# Recognizing a Helical Surface with an Antibody Fv

The side of a helical bundle poses a mixed chemical problem. At this site on a bacterial four helix bundle protein, leucine, isoleucine and phenylalanine lay among lysines and glutamates. A binder had to cover nonpolar surface without depriving the neighboring charges of water or polar partners.

Target sequence: MIYNLHMSETKESLEKRLKLFCFEIVKLTRSLPKTEENKIFGRQIIRSASSIGANYAEAVYGQTRQEFLHCMSISRKETNETLYWLEMILFVNPGYNIKINPLLEENKQILKIFISSIKTIHKNNSK

Starting antibody Fv: VH: EVQLVESGGGLVQPGGSLRLSCAASGFTLSNYGMHWVRQAPGKGLEWVAATHAGDGSTTYADSVKGRFTISADTSKNTAYLQMNSLRAEDTAVYYCARVYSGLSSILWYWGQGTLVTVSS VL: DIQMTQSPSSLSASVGDRVTITCRASQSVGDELAWYQQKPGKAPKLLIYSASNLNSGVPSRFSGSRSGTDFTLTISSLQPEDFATYYCQQGKSTPTFGQGTKVEIK

Modelled complex:
Amino acid sequence: MIYNLHMSETKESLEKRLKLFCFEIVKLTRSLPKTEENKIFGRQIIRSASSIGANYAEAVYGQTRQEFLHCMSISRKETNETLYWLEMILFVNPGYNIKINPLLEENKQILKIFISSIKTIHKNNSK
Amino acid sequence: EVQLVESGGGLVQPGGSLRLSCAASGFTLSNYGMHWVRQAPGKGLEWVAATHAGDGSTTYADSVKGRFTISADTSKNTAYLQMNSLRAEDTAVYYCARVYSGLSSILWYWGQGTLVTVSS
Amino acid sequence: DIQMTQSPSSLSASVGDRVTITCRASQSVGDELAWYQQKPGKAPKLLIYSASNLNSGVPSRFSGSRSGTDFTLTISSLQPEDFATYYCQQGKSTPTFGQGTKVEIK
Repeated sequence: MIYNLHMSETKESLEKRLKLFCFEIVKLTRSLPKTEENKIFGRQIIRSASSIGANYAEAVYGQTRQEFLHCMSISRKETNETLYWLEMILFVNPGYNIKINPLLEENKQILKIFISSIKTIHKNNSK
Repeated sequence: EVQLVESGGGLVQPGGSLRLSCAASGFTLSNYGMHWVRQAPGKGLEWVAATHAGDGSTTYADSVKGRFTISADTSKNTAYLQMNSLRAEDTAVYYCARVYSGLSSILWYWGQGTLVTVSS
Repeated sequence: DIQMTQSPSSLSASVGDRVTITCRASQSVGDELAWYQQKPGKAPKLLIYSASNLNSGVPSRFSGSRSGTDFTLTISSLQPEDFATYYCQQGKSTPTFGQGTKVEIK
């Protein structure tokens, strides 16, 4: 059984939102000065950001509640890791707050979606 | 949910002044900045001005430089467009609009617009 | 400023027709090109971003493509709700718009 997201988000809508977020993270990494730390952080954030959507896509394919919960939990974890890398990138590029702050804000909204969805699944299980 | 609500439009005589407001909700205005786009009756879209995220810098179309001033009040999460020395050709619906991020100027979110009519 | 030249300025079409609208940028904008749909009395609605990506809730009959500085919006099978005015906008620098294309029922 596929669990419903918030009424304002559909399965298709969230998939597109996660892809857009990842594309914008890629644009950010391309705009950074070519320092060693930016290369390292850039590789990390591209991996974590792309994994958010990839695991969500796998979750919607899942045939059991446990498969869905597992993939959703991975997406939540990768969303939180992406937030960490955004903060690290901002720390080493202090003039980039204009470009990074909107992505931090979107990252937090995405995280809330996954936390809420996982909480709802757990609540239904405890009944 | 991102929402933009323009207000302050109306009828004004040539040479007059008017201030438009754009109330933002669902996001922090200072993280994104705000764009103003206008559309004269029966005509196409024309970019007017922007406040940019972070430093609050401003840019203007040549057609409005020296007459229009864009600003923002971050405590109210509201952008403003002060229009002075208005001319008949400034008659338009004025939209405020927001980018997705600072990495592109594609305008993702639009308000419903407010009409400014400059007429004797 | 980057100028956007949009064509045609208007076209008449029937339900079910394939419709093609083009924009040319005066210099490279990469993929930073959006397409909007606007109905009378309404704000523009973002259809396509980054030249070819459909925005959320946009039907799959809409598509966008790029060849160099030439951009194309295609509606594969026109529906009654698609009669509107369409604009392109480059997003690489200060926003500039094409002049618009009015799509009318034949």

All structures and effects described here came from computation, and none from experiment. Residues were numbered sequentially along each chain, without an antibody numbering scheme. Each mutant was made from, and compared with, the best design so far, called the incumbent.

In the starting model, CDR-H1 lay along one helix. The backbone of heavy Thr28 hydrogen-bonded to target Glu105, as did heavy Asn31, and heavy Tyr32 covered target Pro102. Heavy Tyr100, heavy Trp108 and light Tyr49 gathered around target Leu20, while heavy Leu103 reached target Lys27, Leu28 and Lys99. Hydrogen bonds joined heavy Ser101 to target Glu24 and light Ser56 to target Ser13, and light Glu32 formed a salt bridge with target Lys27.

## CDR-H2 beside target Ile98

With heavy Ala53 to Pro and heavy Asp55 to Glu, the antibody was predicted to bind better. Both original residues had only grazed target Ile98. Pro53 made no lasting contact, but Glu55 settled against the isoleucine, as did the unchanged heavy His52. Heavy Tyr32 meanwhile lost its hydrogen bond to the backbone of target Pro102.

Glutamate's extra methylene plausibly supplied reach, and proline may have stiffened the loop, although neither mutation was tested alone. This mutant became the incumbent.

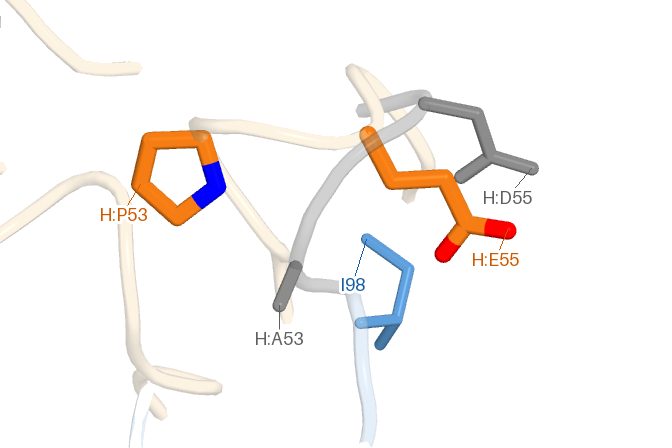
Heavy Asp55 to Glu and Ala53 to Pro are shown near target Ile98, with old side chains gray, new ones orange and target residues blue. Only one of the repeated predictions is pictured each time, with dashes for its possible hydrogen bonds; a bond that most other predictions lack is treated as absent in the text.

## The heavy loops along target Leu20, Glu24 and Glu105

Predicted binding after heavy Glu55 to Val, heavy Ser101 to His and light Ser50 to Thr was much weaker. In the incumbent, Glu55 had rested on target Ile98, Ser101 had hydrogen-bonded to target Glu24, and Ser50 had brushed target Lys27. The mutant could not be placed reliably, so its contacts were unknown. An imidazole may have been too large for a site that suited a hydroxyl, but the other mutations could also have contributed.

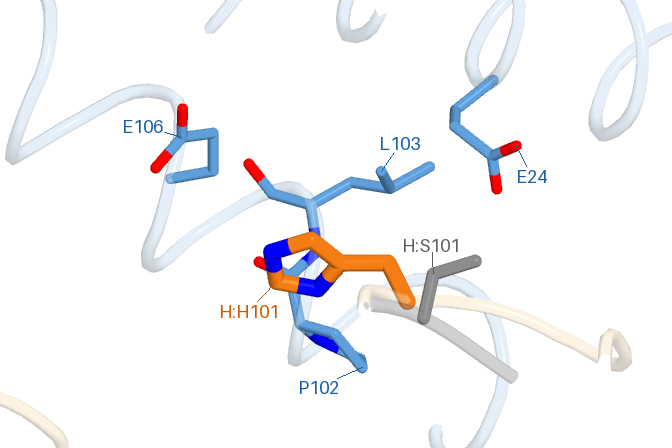
Heavy Ser101 to His is overlaid on the incumbent's pose, with target Glu24, Pro102, Leu103 and Glu106.

The computed effect of heavy Asn31 to Ser with heavy Trp108 to Val was strongly unfavorable. Asn31 had lain against target Asn101 while bonding to Glu105, and Trp108 had covered target Leu20. No trustworthy arrangement emerged for the mutant. Both replacements were smaller, suggesting a loss of polar reach at one site, of nonpolar cover at the other, or both.

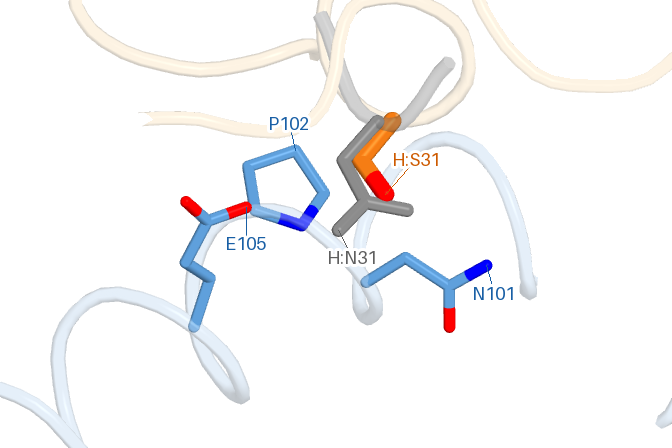
Heavy Asn31 to Ser is drawn in the incumbent's pose beside target Asn101, Pro102 and Glu105.

When heavy Gly26 to Tyr, Tyr100 to Val and Ser101 to Phe were modeled together, the complex was greatly destabilized. Gly26 had been marginal to target Glu105, whereas Tyr100 had leaned on target Leu20 and Glu24, next to the Ser101 hydrogen bond. The mutant's orientation was uncertain. Phenylalanine had no hydroxyl to offer Glu24, and valine probably could not span the surface covered by tyrosine.

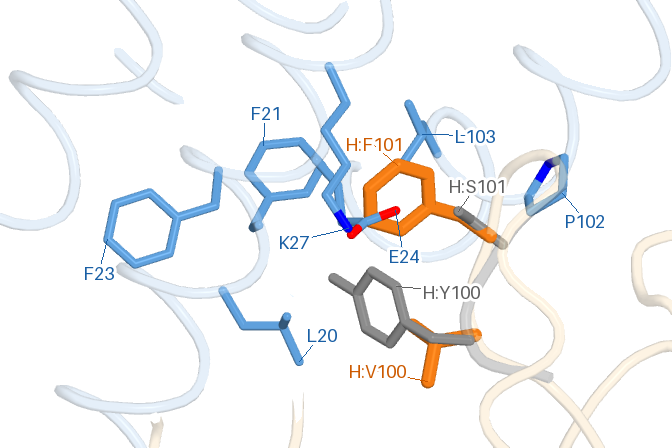
Heavy Ser101 to Phe and Tyr100 to Val are superimposed on the incumbent's pose near target Leu20, Phe21, Glu24 and Pro102.

As for heavy Asn31 to Asp with heavy Tyr100 to Gly, the antibody was expected to bind far worse. With no dependable model of the mutant, only the old contacts offered clues. Aspartate would have replaced a hydrogen-bond donor with a negative charge beside target Glu105, and glycine would have left no side chain against target Leu20 and Glu24.

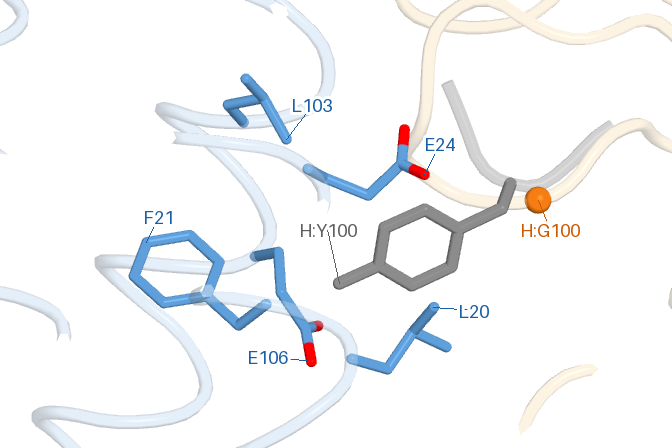
Heavy Tyr100 to Gly appears in the incumbent's pose with target Leu20, Phe21, Glu24, Leu103 and Glu106.

Binding after heavy Phe27 to Leu and heavy Tyr100 to Thr was computed to be much weaker. Phe27 had scarcely met target Glu105, though it may have supported its own loop. The new contacts could not be established, but threonine's short side chain seemed a poor substitute for a ring lying across target Leu20 and Glu24. Valine, glycine and threonine all fitted that reading, yet each had come with other mutations.

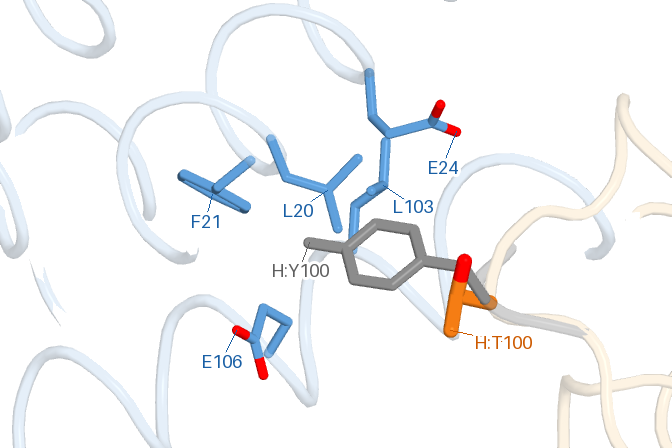
Heavy Tyr100 to Thr is set on the incumbent's pose among target Leu20, Phe21, Glu24, Leu103 and Glu106.

## CDR-H1 and CDR-L2 on the flanks

The predicted effect of heavy Tyr32 to Arg, heavy Ser104 to Ala and light Leu54 to Ala was highly unfavorable. Tyr32 had rested against target Pro102 and Glu105, while Ser104 and Leu54 had only skimmed target Lys27 and Lys16, respectively. The mutant found no convincing placement. Arginine might in principle have paired with the glutamate, but an aromatic face often suits a proline ring, and losing that fit may have mattered more.

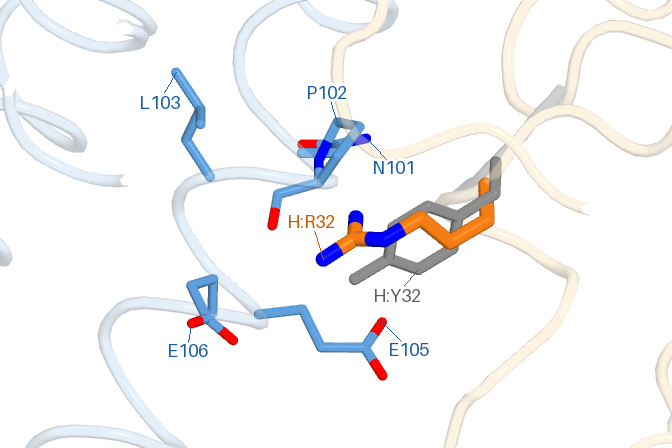
Heavy Tyr32 to Arg is overlaid on the incumbent's pose near target Asn101, Pro102, Glu105 and Glu106.

When heavy Asn31 to Leu and light Ser56 to Gly were modeled, the complex lost much of its stability. Asn31 had bonded to target Glu105, and Ser56 had bonded to target Ser13 while lying against Lys16. The new geometry remained unresolved, but neither replacement could make a side-chain hydrogen bond. Together with the serine and aspartate mutants, this suggested that heavy position 31 benefited from both the length and the amide of asparagine.

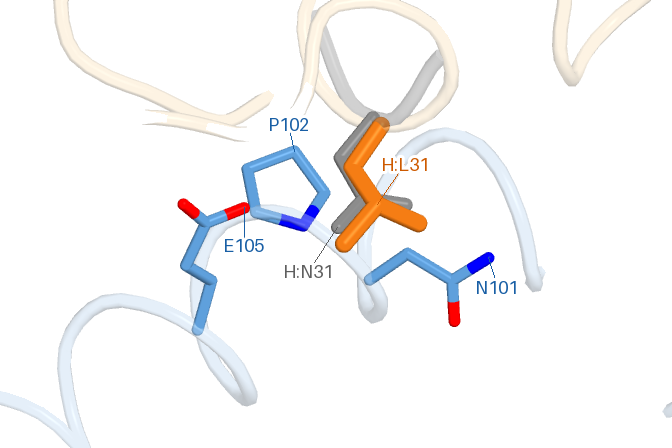
Heavy Asn31 to Leu is placed in the incumbent's pose with target Asn101, Pro102 and Glu105.

With heavy Glu55 to Gln and light Ser56 to Leu, the antibody ended up binding far worse in the prediction. Gln55 kept the contact with target Ile98. Leu56 lay against target Ser13 and Lys16 but lacked serine's hydrogen bond, while heavy Tyr32 gained one to target Glu105. Covering a polar spot without satisfying it may have been costly, although the removal of charge at heavy position 55 could not be excluded as a cause.

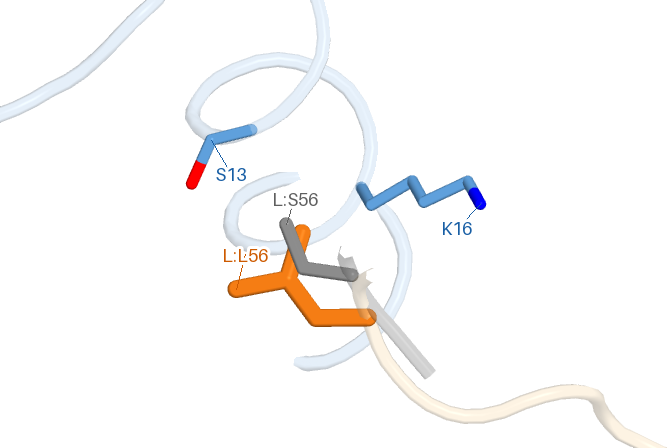
Light Ser56 to Leu is shown beside target Ser13 and Lys16.

Modeled binding after heavy Phe27 to Leu, Tyr32 to Asp and Gly102 to Thr was much weaker. Tyr32 had covered target Pro102 and Glu105. Phe27 had made only glancing contact with that glutamate, as had Gly102 with target Ile98, Lys99 and Pro102. No reliable complex was obtained. Aspartate both removed the ring and risked repelling Glu105, and branched threonine may have crowded CDR-H3. The incumbent still carried only the CDR-H2 mutations.

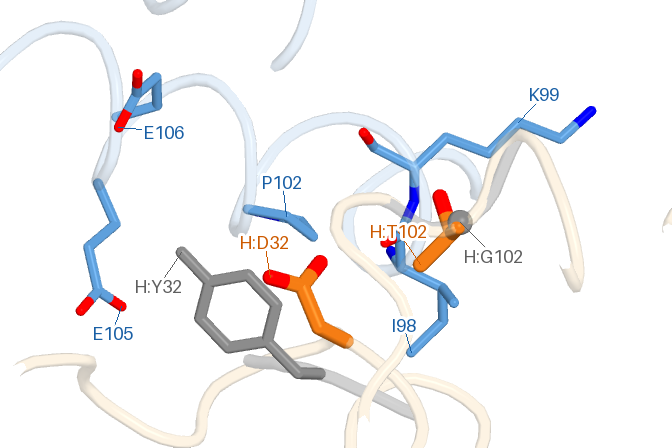
Heavy Tyr32 to Asp and Gly102 to Thr are laid on the incumbent's pose near target Ile98, Lys99, Pro102 and Glu105.

## Around target Leu20, Phe23 and Ile98

The computed effect of heavy Trp108 to Phe, light Asn53 to Phe and light Lys92 to Asp was favorable. Phe108 preserved the contact with target Leu20 using a smaller ring. Where Asn53 had hardly reached target Phe23, Phe53 lay against it. Light position 92 had no persistent contact before or after. Elsewhere, heavy Thr28 and Tyr32 gained hydrogen bonds to target Glu105.

Burial of one phenyl ring against another was a plausible source of the gain, but it was not isolated. All three mutations passed into the new incumbent.

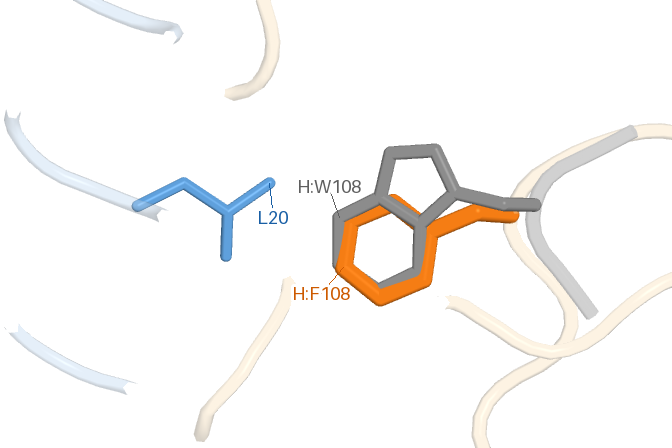
Heavy Trp108 to Phe is shown with target Leu20.

When heavy Gly33 to Tyr and heavy Gly102 to Ala were modeled, the complex was stabilized. Position 33, previously without a steady partner, now met target Ile98. Ala102 fitted against target Ile98 and Lys99, which glycine had only brushed. The pair probably filled unused space around the isoleucine, where a methyl group may have fitted more easily than the earlier threonine. This mutant became the incumbent.

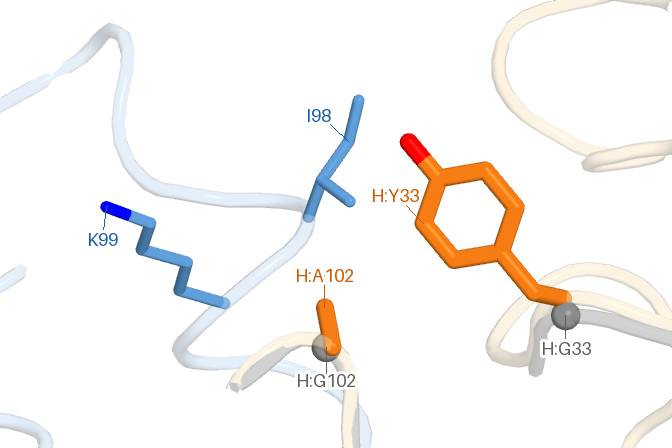
Heavy Gly102 to Ala and Gly33 to Tyr are shown with target Ile98 and Lys99.

## CDR-H3 and its neighbors

As for heavy Ser104 to Thr with heavy Phe108 to Pro, the antibody was predicted to bind far worse. Position 104 stayed peripheral, grazing target Glu24 as well as Lys27, but Pro108 gave up the contact with target Leu20. Light Phe53 also left target Phe23, and light Ser56 lost its bond to target Ser13. These distant losses suggested that an altered CDR-H3 had shifted the seating of the light chain.

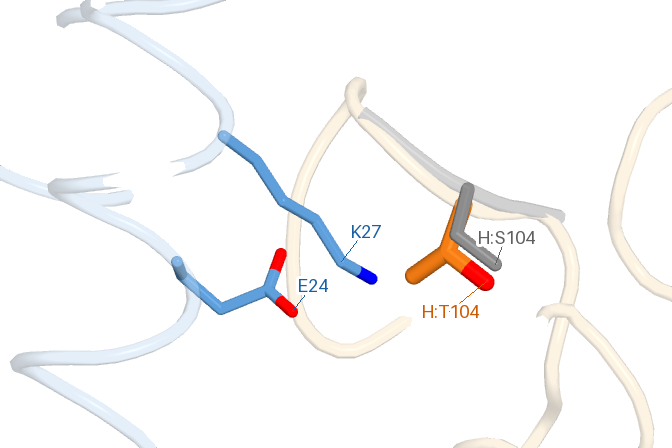
Heavy Ser104 to Thr is shown near target Glu24 and Lys27.

Expected binding after heavy Tyr32 to Thr, heavy Ala102 to His and light Ser50 to Ile was much weaker. In the incumbent, Tyr32 had covered target Pro102 and Glu105, Ala102 had met target Ile98 and Lys99, and Ser50 had come to rest on target Phe23. The mutant could not be positioned with confidence. Loss of the ring, or crowding by either larger residue, could have accounted for the result.

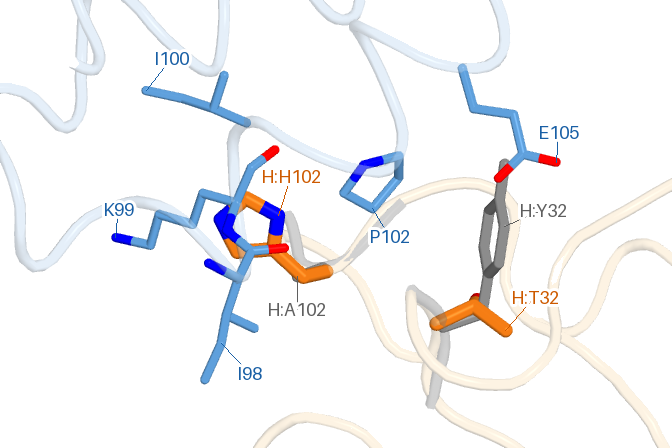
Heavy Ala102 to His and Tyr32 to Thr are overlaid on the incumbent's pose near target Ile98, Lys99, Pro102 and Glu105.

## The interface as a whole

The best design combined heavy Tyr33, Pro53, Glu55, Ala102 and Phe108 with light Phe53 and Asp92. It was predicted to bind far better than the starting antibody, and its interface was modeled with confidence.

Final sequence: VH: EVQLVESGGGLVQPGGSLRLSCAASGFTLSNYYMHWVRQAPGKGLEWVAATHPGEGSTTYADSVKGRFTISADTSKNTAYLQMNSLRAEDTAVYYCARVYSALSSILFYWGQGTLVTVSS VL: DIQMTQSPSSLSASVGDRVTITCRASQSVGDELAWYQQKPGKAPKLLIYSASFLNSGVPSRFSGSRSGTDFTLTISSLQPEDFATYYCQQGDSTPTFGQGTKVEIK

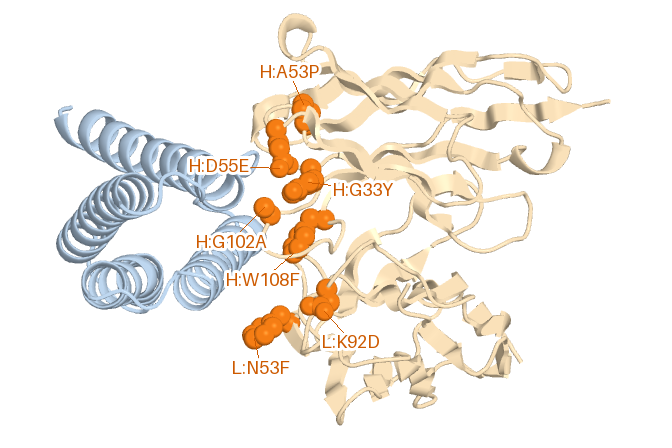
The whole final complex is shown with the target pale blue, the antibody pale orange and side chains that differ from the start as orange spheres.

The predictions favored close cover of the target's nonpolar side chains. Target Leu20 took aromatic rings at heavy 100, heavy 108 and light 49, and target Phe23 took light Phe53 beside a small Ser50. Target Ile98 was surrounded by heavy Tyr33, His52, Glu55 and a compact Ala102, while heavy Tyr32 covered target Pro102.

The favored designs also kept their polar partners: heavy Thr28 and Asn31 for target Glu105, heavy Ser101 for target Glu24, and light Ser56 for target Ser13. Heavy Leu103 and the salt bridge from light Glu32 persisted, though neither was varied.

Because mutations always came in groups, the cautions remained inferences. The predictions disfavored mutants that removed rings at heavy 32, 100 or 108, put bulky residues at heavy 101 or 102, placed acids beside target Glu105, or gave up the hydrogen-bonding side chains at heavy 31 and light 56.